Design review of a nanobody against Clostridium acetobutylicum ClpS

The target is the ATP-dependent Clp protease adapter protein ClpS from Clostridium acetobutylicum: MSLKTSFDENIKQKHKIEKPKMYKVILHNDDYTTMEFVIEILINVFNKVPANAVKITFDVHKNGIGIAGVYPYDIAATKINEVKKLAYKNGYPLKLTMGEV

The starting nanobody, numbered sequentially like the target: EVQLLESGGGEVQPGGSLRLSCAASGFTDSDVLMSWYRQAPGKQREWVSTIVDEEDIAYAESVKGRFTISRDNAKNTLYLQMSSLRAEDTAVYYCARLEFYRSPSGRVKLRLVWGQGTLVTVKP

Structure prediction before any mutation:
Amino acid sequence: MSLKTSFDENIKQKHKIEKPKMYKVILHNDDYTTMEFVIEILINVFNKVPANAVKITFDVHKNGIGIAGVYPYDIAATKINEVKKLAYKNGYPLKLTMGEV
Amino acid sequence: EVQLLESGGGEVQPGGSLRLSCAASGFTDSDVLMSWYRQAPGKQREWVSTIVDEEDIAYAESVKGRFTISRDNAKNTLYLQMSSLRAEDTAVYYCARLEFYRSPSGRVKLRLVWGQGTLVTVKP
Repeated sequence: MSLKTSFDENIKQKHKIEKPKMYKVILHNDDYTTMEFVIEILINVFNKVPANAVKITFDVHKNGIGIAGVYPYDIAATKINEVKKLAYKNGYPLKLTMGEV
Repeated sequence: EVQLLESGGGEVQPGGSLRLSCAASGFTDSDVLMSWYRQAPGKQREWVSTIVDEEDIAYAESVKGRFTISRDNAKNTLYLQMSSLRAEDTAVYYCARLEFYRSPSGRVKLRLVWGQGTLVTVKP
């Protein structure tokens, strides 16, 4: 077993990623996470413009869920993990899931 | 500097109506989220209603069907039409708006800007 074989396979996978399956990141409403926190993560983690971040946050409150963005799997998982760490640090039970588009 | 000034409070009998206004000054962005909150004596401030635009409006369950939130962006004024008022609606009513600022690290942070409040008293 050699590092060259593993390295070549990783390079081929990177070139095939140009058209990956996409996943929507879903925010779920709860009674404890503040509106301000949700808006801040939408802007700072999901790169939403302020007006869109506010509307998504309102959708979460009104409809129970809102879409934070659509990304390839690894990017969606990374962003979900980043938000989970921030929520935990602030004591919020914010739930994020992903669904295949 | 953004300033919010509530008006329209007063005394009413049960079943009566009032219209509250909140005038905003020193502000140039009309698309931000605005809300009404209220604080009854001895209680925590509680959310009443929020408006983003005419399609995105939400109410606390206790006021649904009785209160109507609206805004006039040309006048930078938020309204709360209250009807079928009850004794439990007695409170100081506050308007609030979301304000964005950027921290030195470049992260966007939020705060609520509050008005001074207007007292609504529903007689027993």

All structures here are modelled, so every effect on binding is a prediction, not a measurement.

The first variant is V108I/K109V, in the binder's CDR3. V108 rests on target I43 and makes a backbone hydrogen bond to target N44, while K109 forms a salt bridge with target E40. Predicted binding is slightly reduced, and the starting design remains the template. I108 keeps the valine's contacts, but V109 hardly reaches E40, and binder L110 loses its backbone bond to that residue. The missing charge pair is a likely cause.

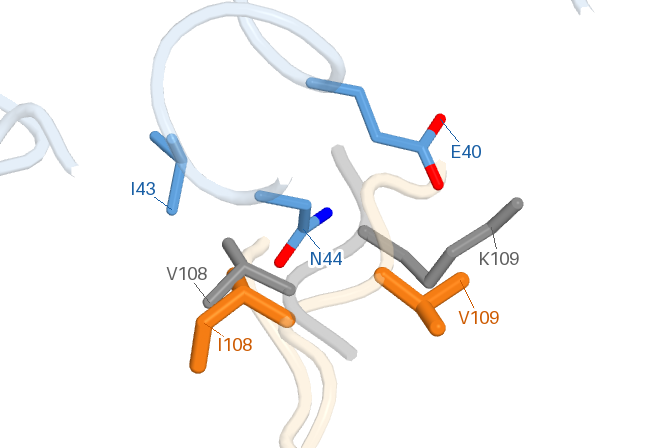
V108I/K109V beside target E40, I43 and N44, with old side chains gray, new ones orange and target residues blue. Throughout, dashed lines are the polar contacts of just the one model drawn; the text follows the consensus of the predictions, so the two can differ.

A58L/V108T changes the CDR2 alanine touching target F58 and H61, and the valine on target I43. The pair is predicted to be neutral and is not kept. L58 also reaches target K62, and T108 preserves the valine's contacts. Binder W47 and L112 lose contact with target H61 and E36 respectively, perhaps offsetting the gain.

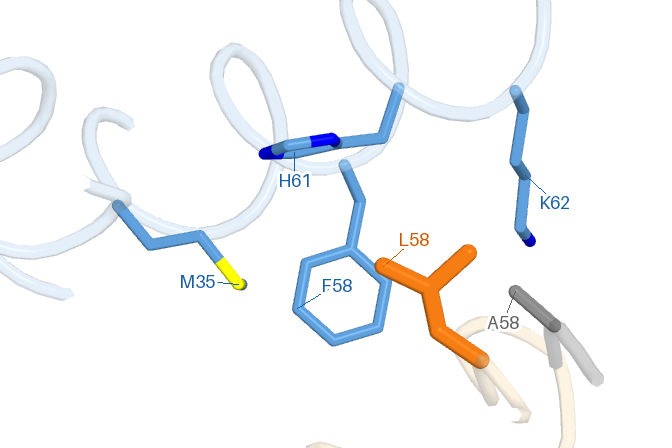
A58L with target M35, F58, H61 and K62.

V108I/L110M alters the same valine and the leucine lying against target E36, I39 and E40. The modelled interface deteriorates, so the template stays. Both new residues retain the old contacts, which leaves the result unexplained.

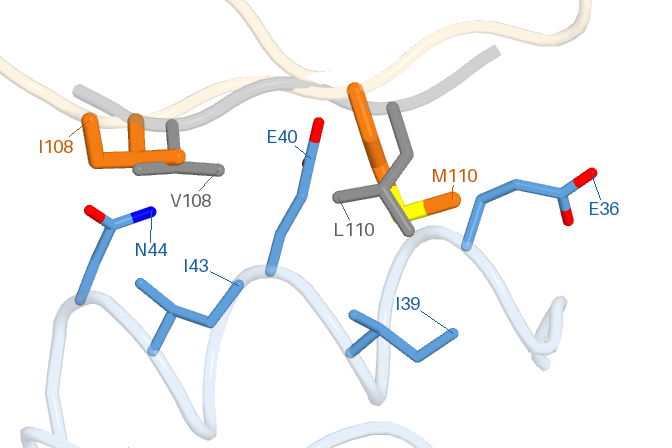
L110M and V108I with target E36, I39, E40, I43 and N44.

In E55D/I57T, the binder's E55 has a backbone hydrogen bond to target K62, and I57 only grazes target F58 and K62. Predicted binding is essentially unchanged, and neither replacement is kept. D55 has no stable contact and T57 stays peripheral. The salt bridges from binder D53 and D56 to target K55 disappear, while binder D31 gains contacts with target A51 and V54, possibly in compensation.

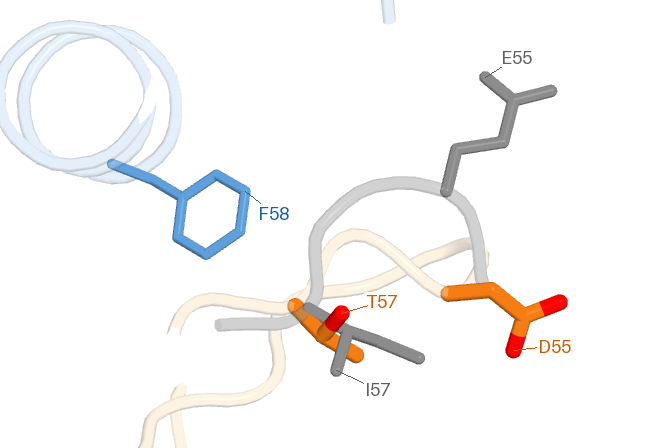
I57T and E55D near target F58.

L33I/K109R replaces the CDR1 leucine on target V54 and the lysine paired with target E40. The predicted effect is strongly positive, and this variant becomes the template. I33 still touches V54, R109 still pairs with E40, and binder V52 now meets target A51. Branched isoleucine may fit more snugly, or arginine's broad charged group may suit the acidic helix better, but such similar contacts do not explain the size of the gain.

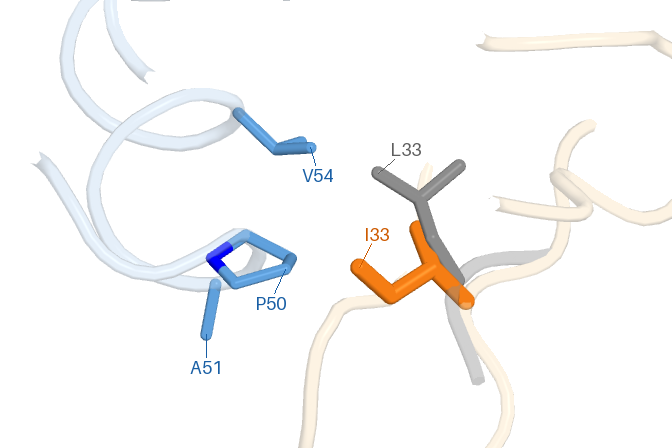
L33I with target P50, A51 and V54, the old binder laid onto the new pose.

A58L/V108I/L110V changes the alanine on target F58, the valine on target I43 and the leucine against target E36, I39 and E40. By the model, this variant is more likely to bind, and all three replacements carry forward. L58 adds contact with target K55, while I108 and V110 keep their predecessors' contacts and backbone bonds. Binder W47 reaches target K62, and binder L112 reaches target M35. Since A58L and V108I brought no gain in earlier combinations, the shorter residue at 110 is a plausible contributor, though it is not isolated.

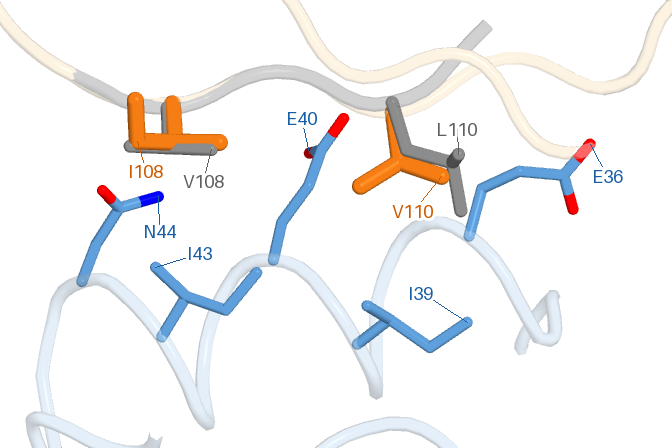
L110V and V108I with target E36, I39, E40, I43 and N44.

I33M/T50W/L58Y involves the binder's I33, on target V54, its T50, on target F58, and its L58, on target K55 and F58. The predicted effect is neutral, and the template is retained. M33 and W50 both reach target M35, and W50 also meets V54, but Y58 gives up K55 and binder F100 leaves target I39. The extra bulk seems to trade one contact for another.

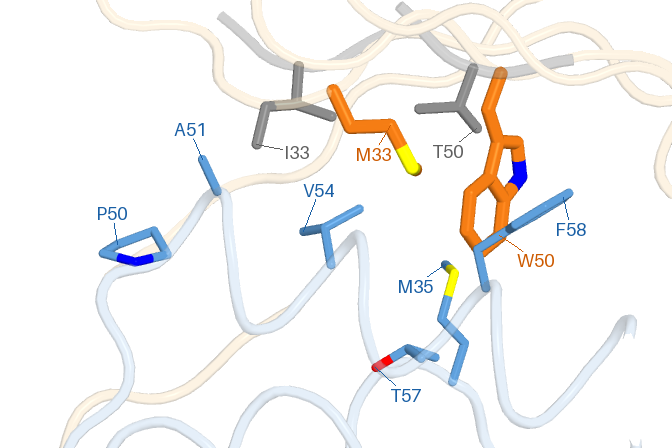
T50W and I33M with target M35, P50, A51, V54, T57 and F58.

R107Y/V110Y replaces an arginine that touches target N44 and pairs with target E82, and the valine against target E36, I39 and E40. Predicted binding is greatly reduced, and the variant is dropped. Y107 keeps N44 but loses the salt bridge, and Y110 keeps its backbone bond to E40 but no longer nestles against it. Binder W47 and T50 also lose contacts. A ring at 110 may be too large, although the lost charge could matter too.

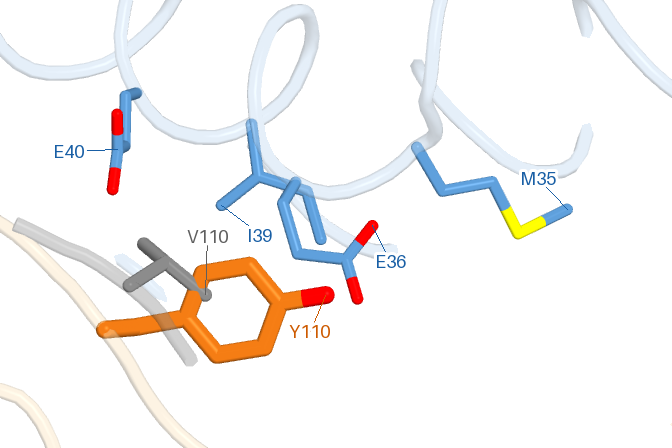
V110Y with target M35, E36, I39 and E40.

I108H/V110H exchanges the aliphatic residues on target I43 and I39, whose backbones bond to target N44 and E40. The model makes this variant far less likely to bind, and it is set aside. Neither histidine can be placed reliably, so contacts offer no explanation. Polar rings may be poor partners for these isoleucines.

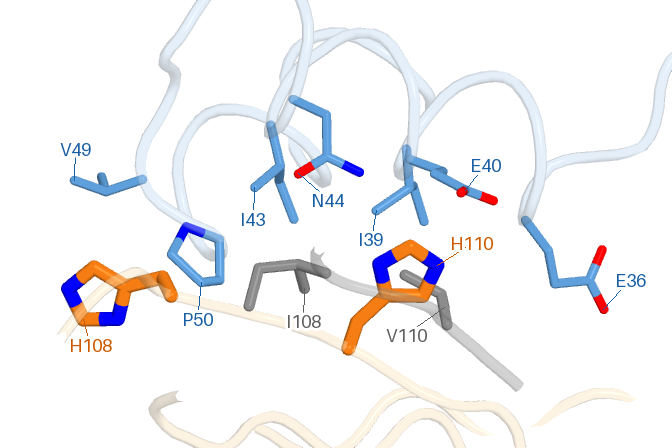
V110H and I108H with target E36, I39, E40, I43, N44, V49 and P50.

L58I/F100W changes the leucine on target K55 and F58 and the CDR3 phenylalanine spanning target I39, I43 and P50. The combination is predicted to be deleterious and is not adopted. I58 keeps the leucine's partners, whereas W100 holds only P50. Tryptophan probably fits the hydrophobic patch less well, though I58 may share the blame.

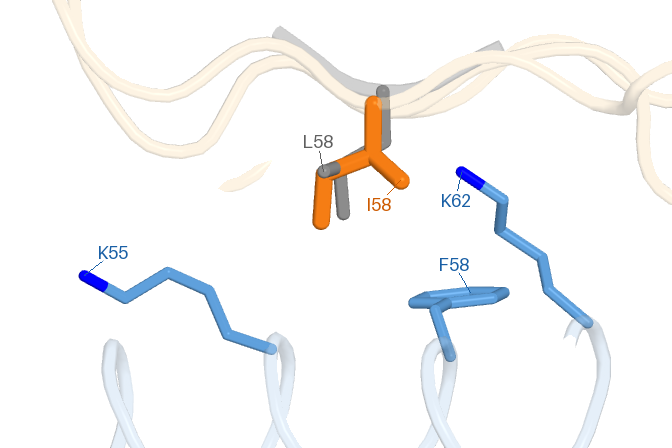
L58I with target K55, F58 and K62.

V52Y/I108H replaces the CDR2 valine touching target A51 and the isoleucine on target I43. The predicted effect is negative, leaving the template as it is. The pose shifts: Y52 lies on target V54 and F58, and binder W47 loses target F58 and K62. H108 retains the isoleucine's contacts, so the tyrosine's bulk may be what moves the binder.

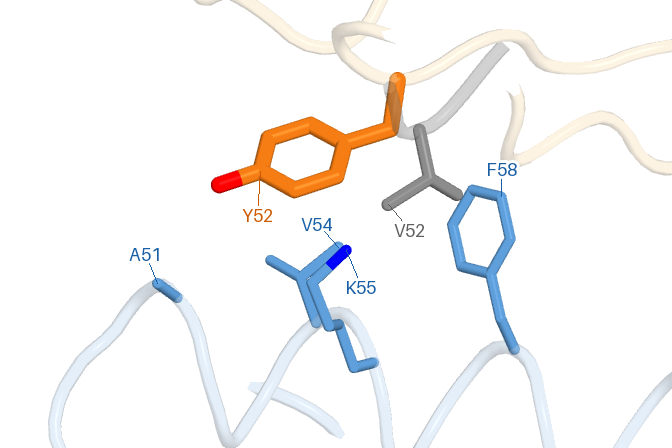
V52Y with target A51, V54, K55 and F58, the old binder laid onto the new pose.

L58Y/V110N changes the leucine on target K55 and F58 and the valine against target E36, I39 and E40. The modelled interface improves slightly, making this the template. Y58 touches F58 alone. N110 stays against E36 and I39, and bonds to the backbone of E36 in place of the earlier bond to E40. Binder V52 gains target V54 and K55, and binder D53 pairs with K55. Asparagine may suit the site by offering a hydrogen bond with little bulk.

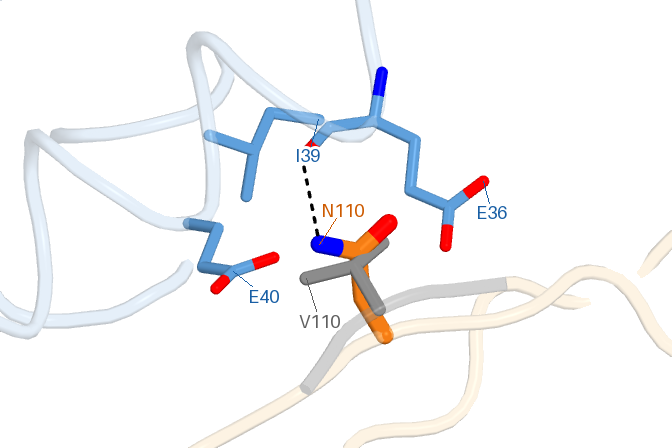
V110N with target E36, I39 and E40.

I33V/Y58W/I108H alters the residues on target V54, F58 and I43, respectively. Predicted binding is reduced, and the template stands. Each new residue keeps its partner, and W58 adds target K55 and a hydrogen bond to target D59. However, binder V52 and D53 lose K55, and binder F100 loses target I39. These losses may outweigh the local gains.

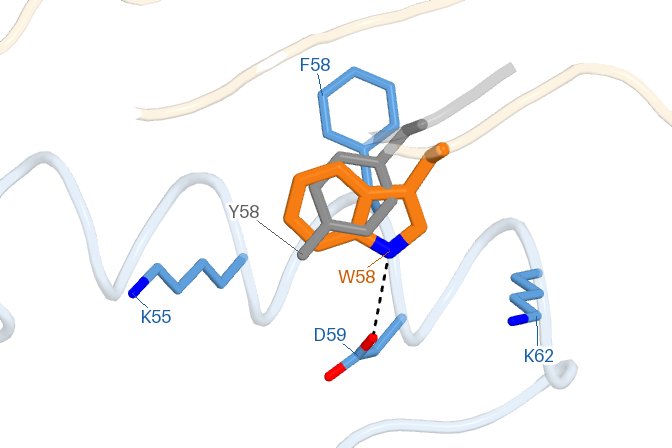
Y58W with target K55, F58, D59 and K62.

S105T/R107I/N110V covers a serine with no stable contact, an arginine now touching target N44 and paired with target E40, and the asparagine bonded to target E36. This variant is about as likely to bind as the template, by the model, and is not kept. T105 remains unengaged, I107 only brushes N44, and V110 restores the backbone bond to E40. The salt bridge from 107 appears dispensable, at least with binder R109 present.

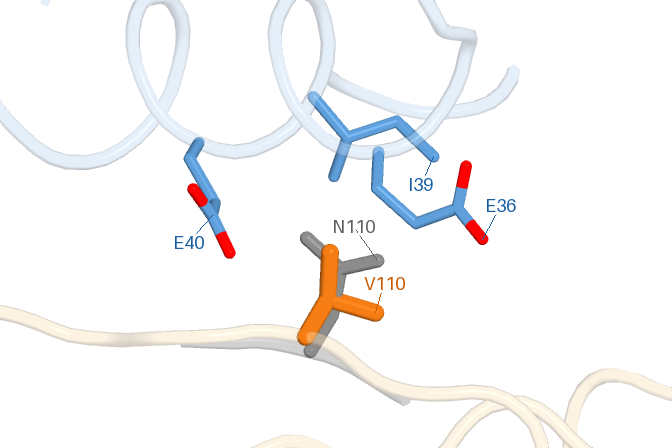
N110V with target E36, I39 and E40.

R107T/R109K/N110H changes that same arginine and asparagine, along with binder R109, which pairs with target E36 and E40. The modelled interface deteriorates sharply, and nothing carries forward. T107 scarcely meets target N44, K109 pairs with E40 alone, and H110 hydrogen bonds to E40 but leaves target I39. Reduced charge pairing and a ring at 110 are both plausible causes.

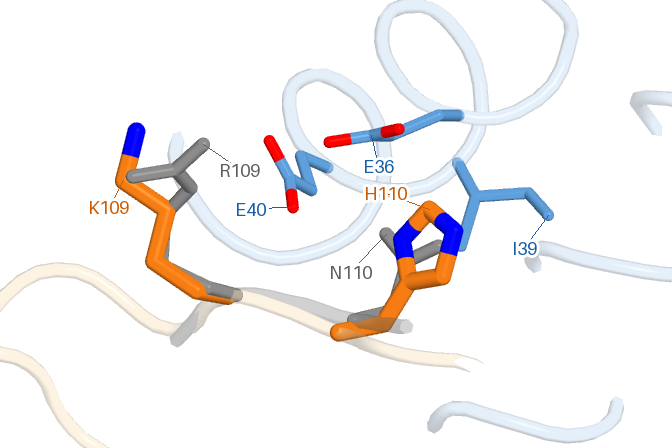
N110H and R109K with target E36, I39 and E40.

D56E/R109N replaces the aspartate paired with target K55 and the arginine paired with target E36 and E40. The predicted effect is negative, so the template is unchanged. E56 touches K55 without a salt bridge, binder D53 loses its own bridge, and N109 is almost out of reach of E40. Because the K55 bridges were lost earlier without a net penalty, the missing charge at 109 is the likelier cause.

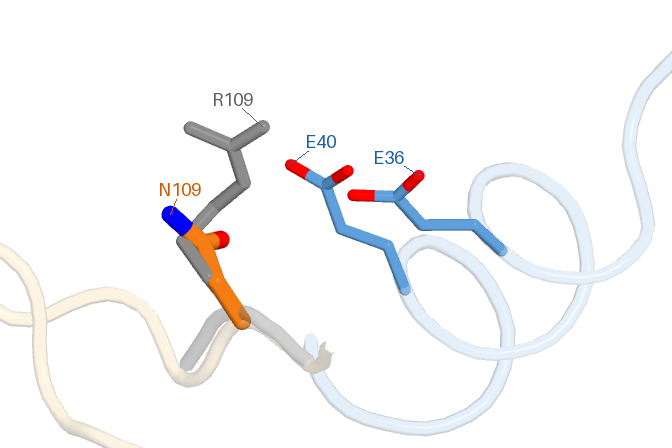
R109N with target E36 and E40.

T50M/Y58I/I108N changes the threonine and tyrosine on target F58 and the isoleucine on target I43. It is predicted to be strongly deleterious and is discarded. M50 and I58 both reach target M35, I58 also meets target H61 and K62, and N108 adds a hydrogen bond to target N44. Meanwhile binder W47 leaves F58, and binder V52 moves from target A51 and V54 to F58. Rearranged CDR2 packing, or a polar residue against I43, may account for the loss.

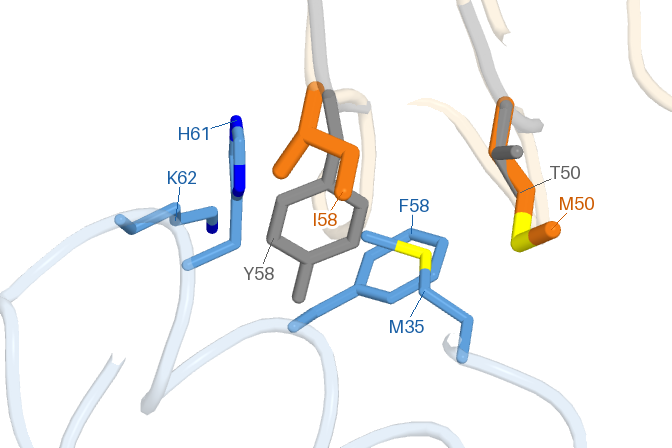
Y58I and T50M with target M35, F58, H61 and K62, the old binder laid onto the new pose.

The best design overall is the template produced by L58Y/V110N, which differs from the start by L33I/A58Y/V108I/K109R/L110N. Its interface is modelled with confidence, and its predicted binding is greatly improved over the start.

Its sequence: EVQLLESGGGEVQPGGSLRLSCAASGFTDSDVIMSWYRQAPGKQREWVSTIVDEEDIYYAESVKGRFTISRDNAKNTLYLQMSSLRAEDTAVYYCARLEFYRSPSGRIRNRLVWGQGTLVTVKP

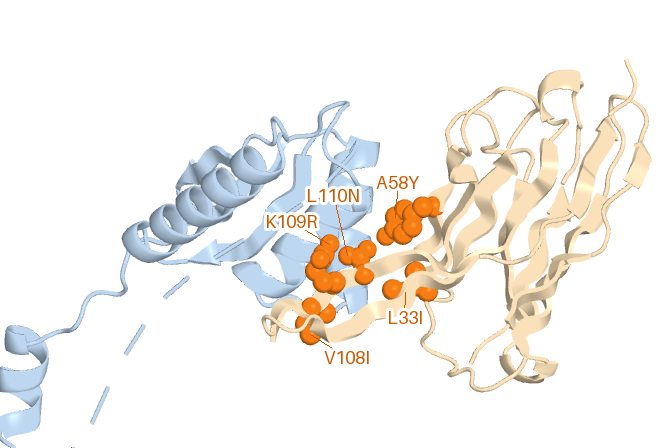
The final complex, with the target pale blue, the binder pale orange and the side chains that differ from the start as orange spheres.

The predictions favor a CDR3 that matches both the charge and the hydrophobic face of the target helix from E36 to N44. That means arginine at binder 109 for target E36 and E40, phenylalanine at 100 across target I39, I43 and P50, and a beta-branched residue such as isoleucine at 108, with its backbone bonded to target N44. Binder 110 does best with a compact asparagine or valine, while 107 can tolerate losing its charge. Around target A51 to F58, the favored binder has isoleucine at 33, a small valine at 52, and W47, T50 and a tyrosine or leucine at 58 against target F58. Its D53 and D56 pair with target K55, though these bridges seem less critical.

The predictions disfavor variants with rings at binder 110, an uncharged residue at 109, histidine or asparagine at 108, tryptophan at 100, tyrosine at 52, or isoleucine or tryptophan at 58. Each comes with other replacements, so these cautions are inferences. Added contacts often bring no predicted benefit when existing packing is lost elsewhere.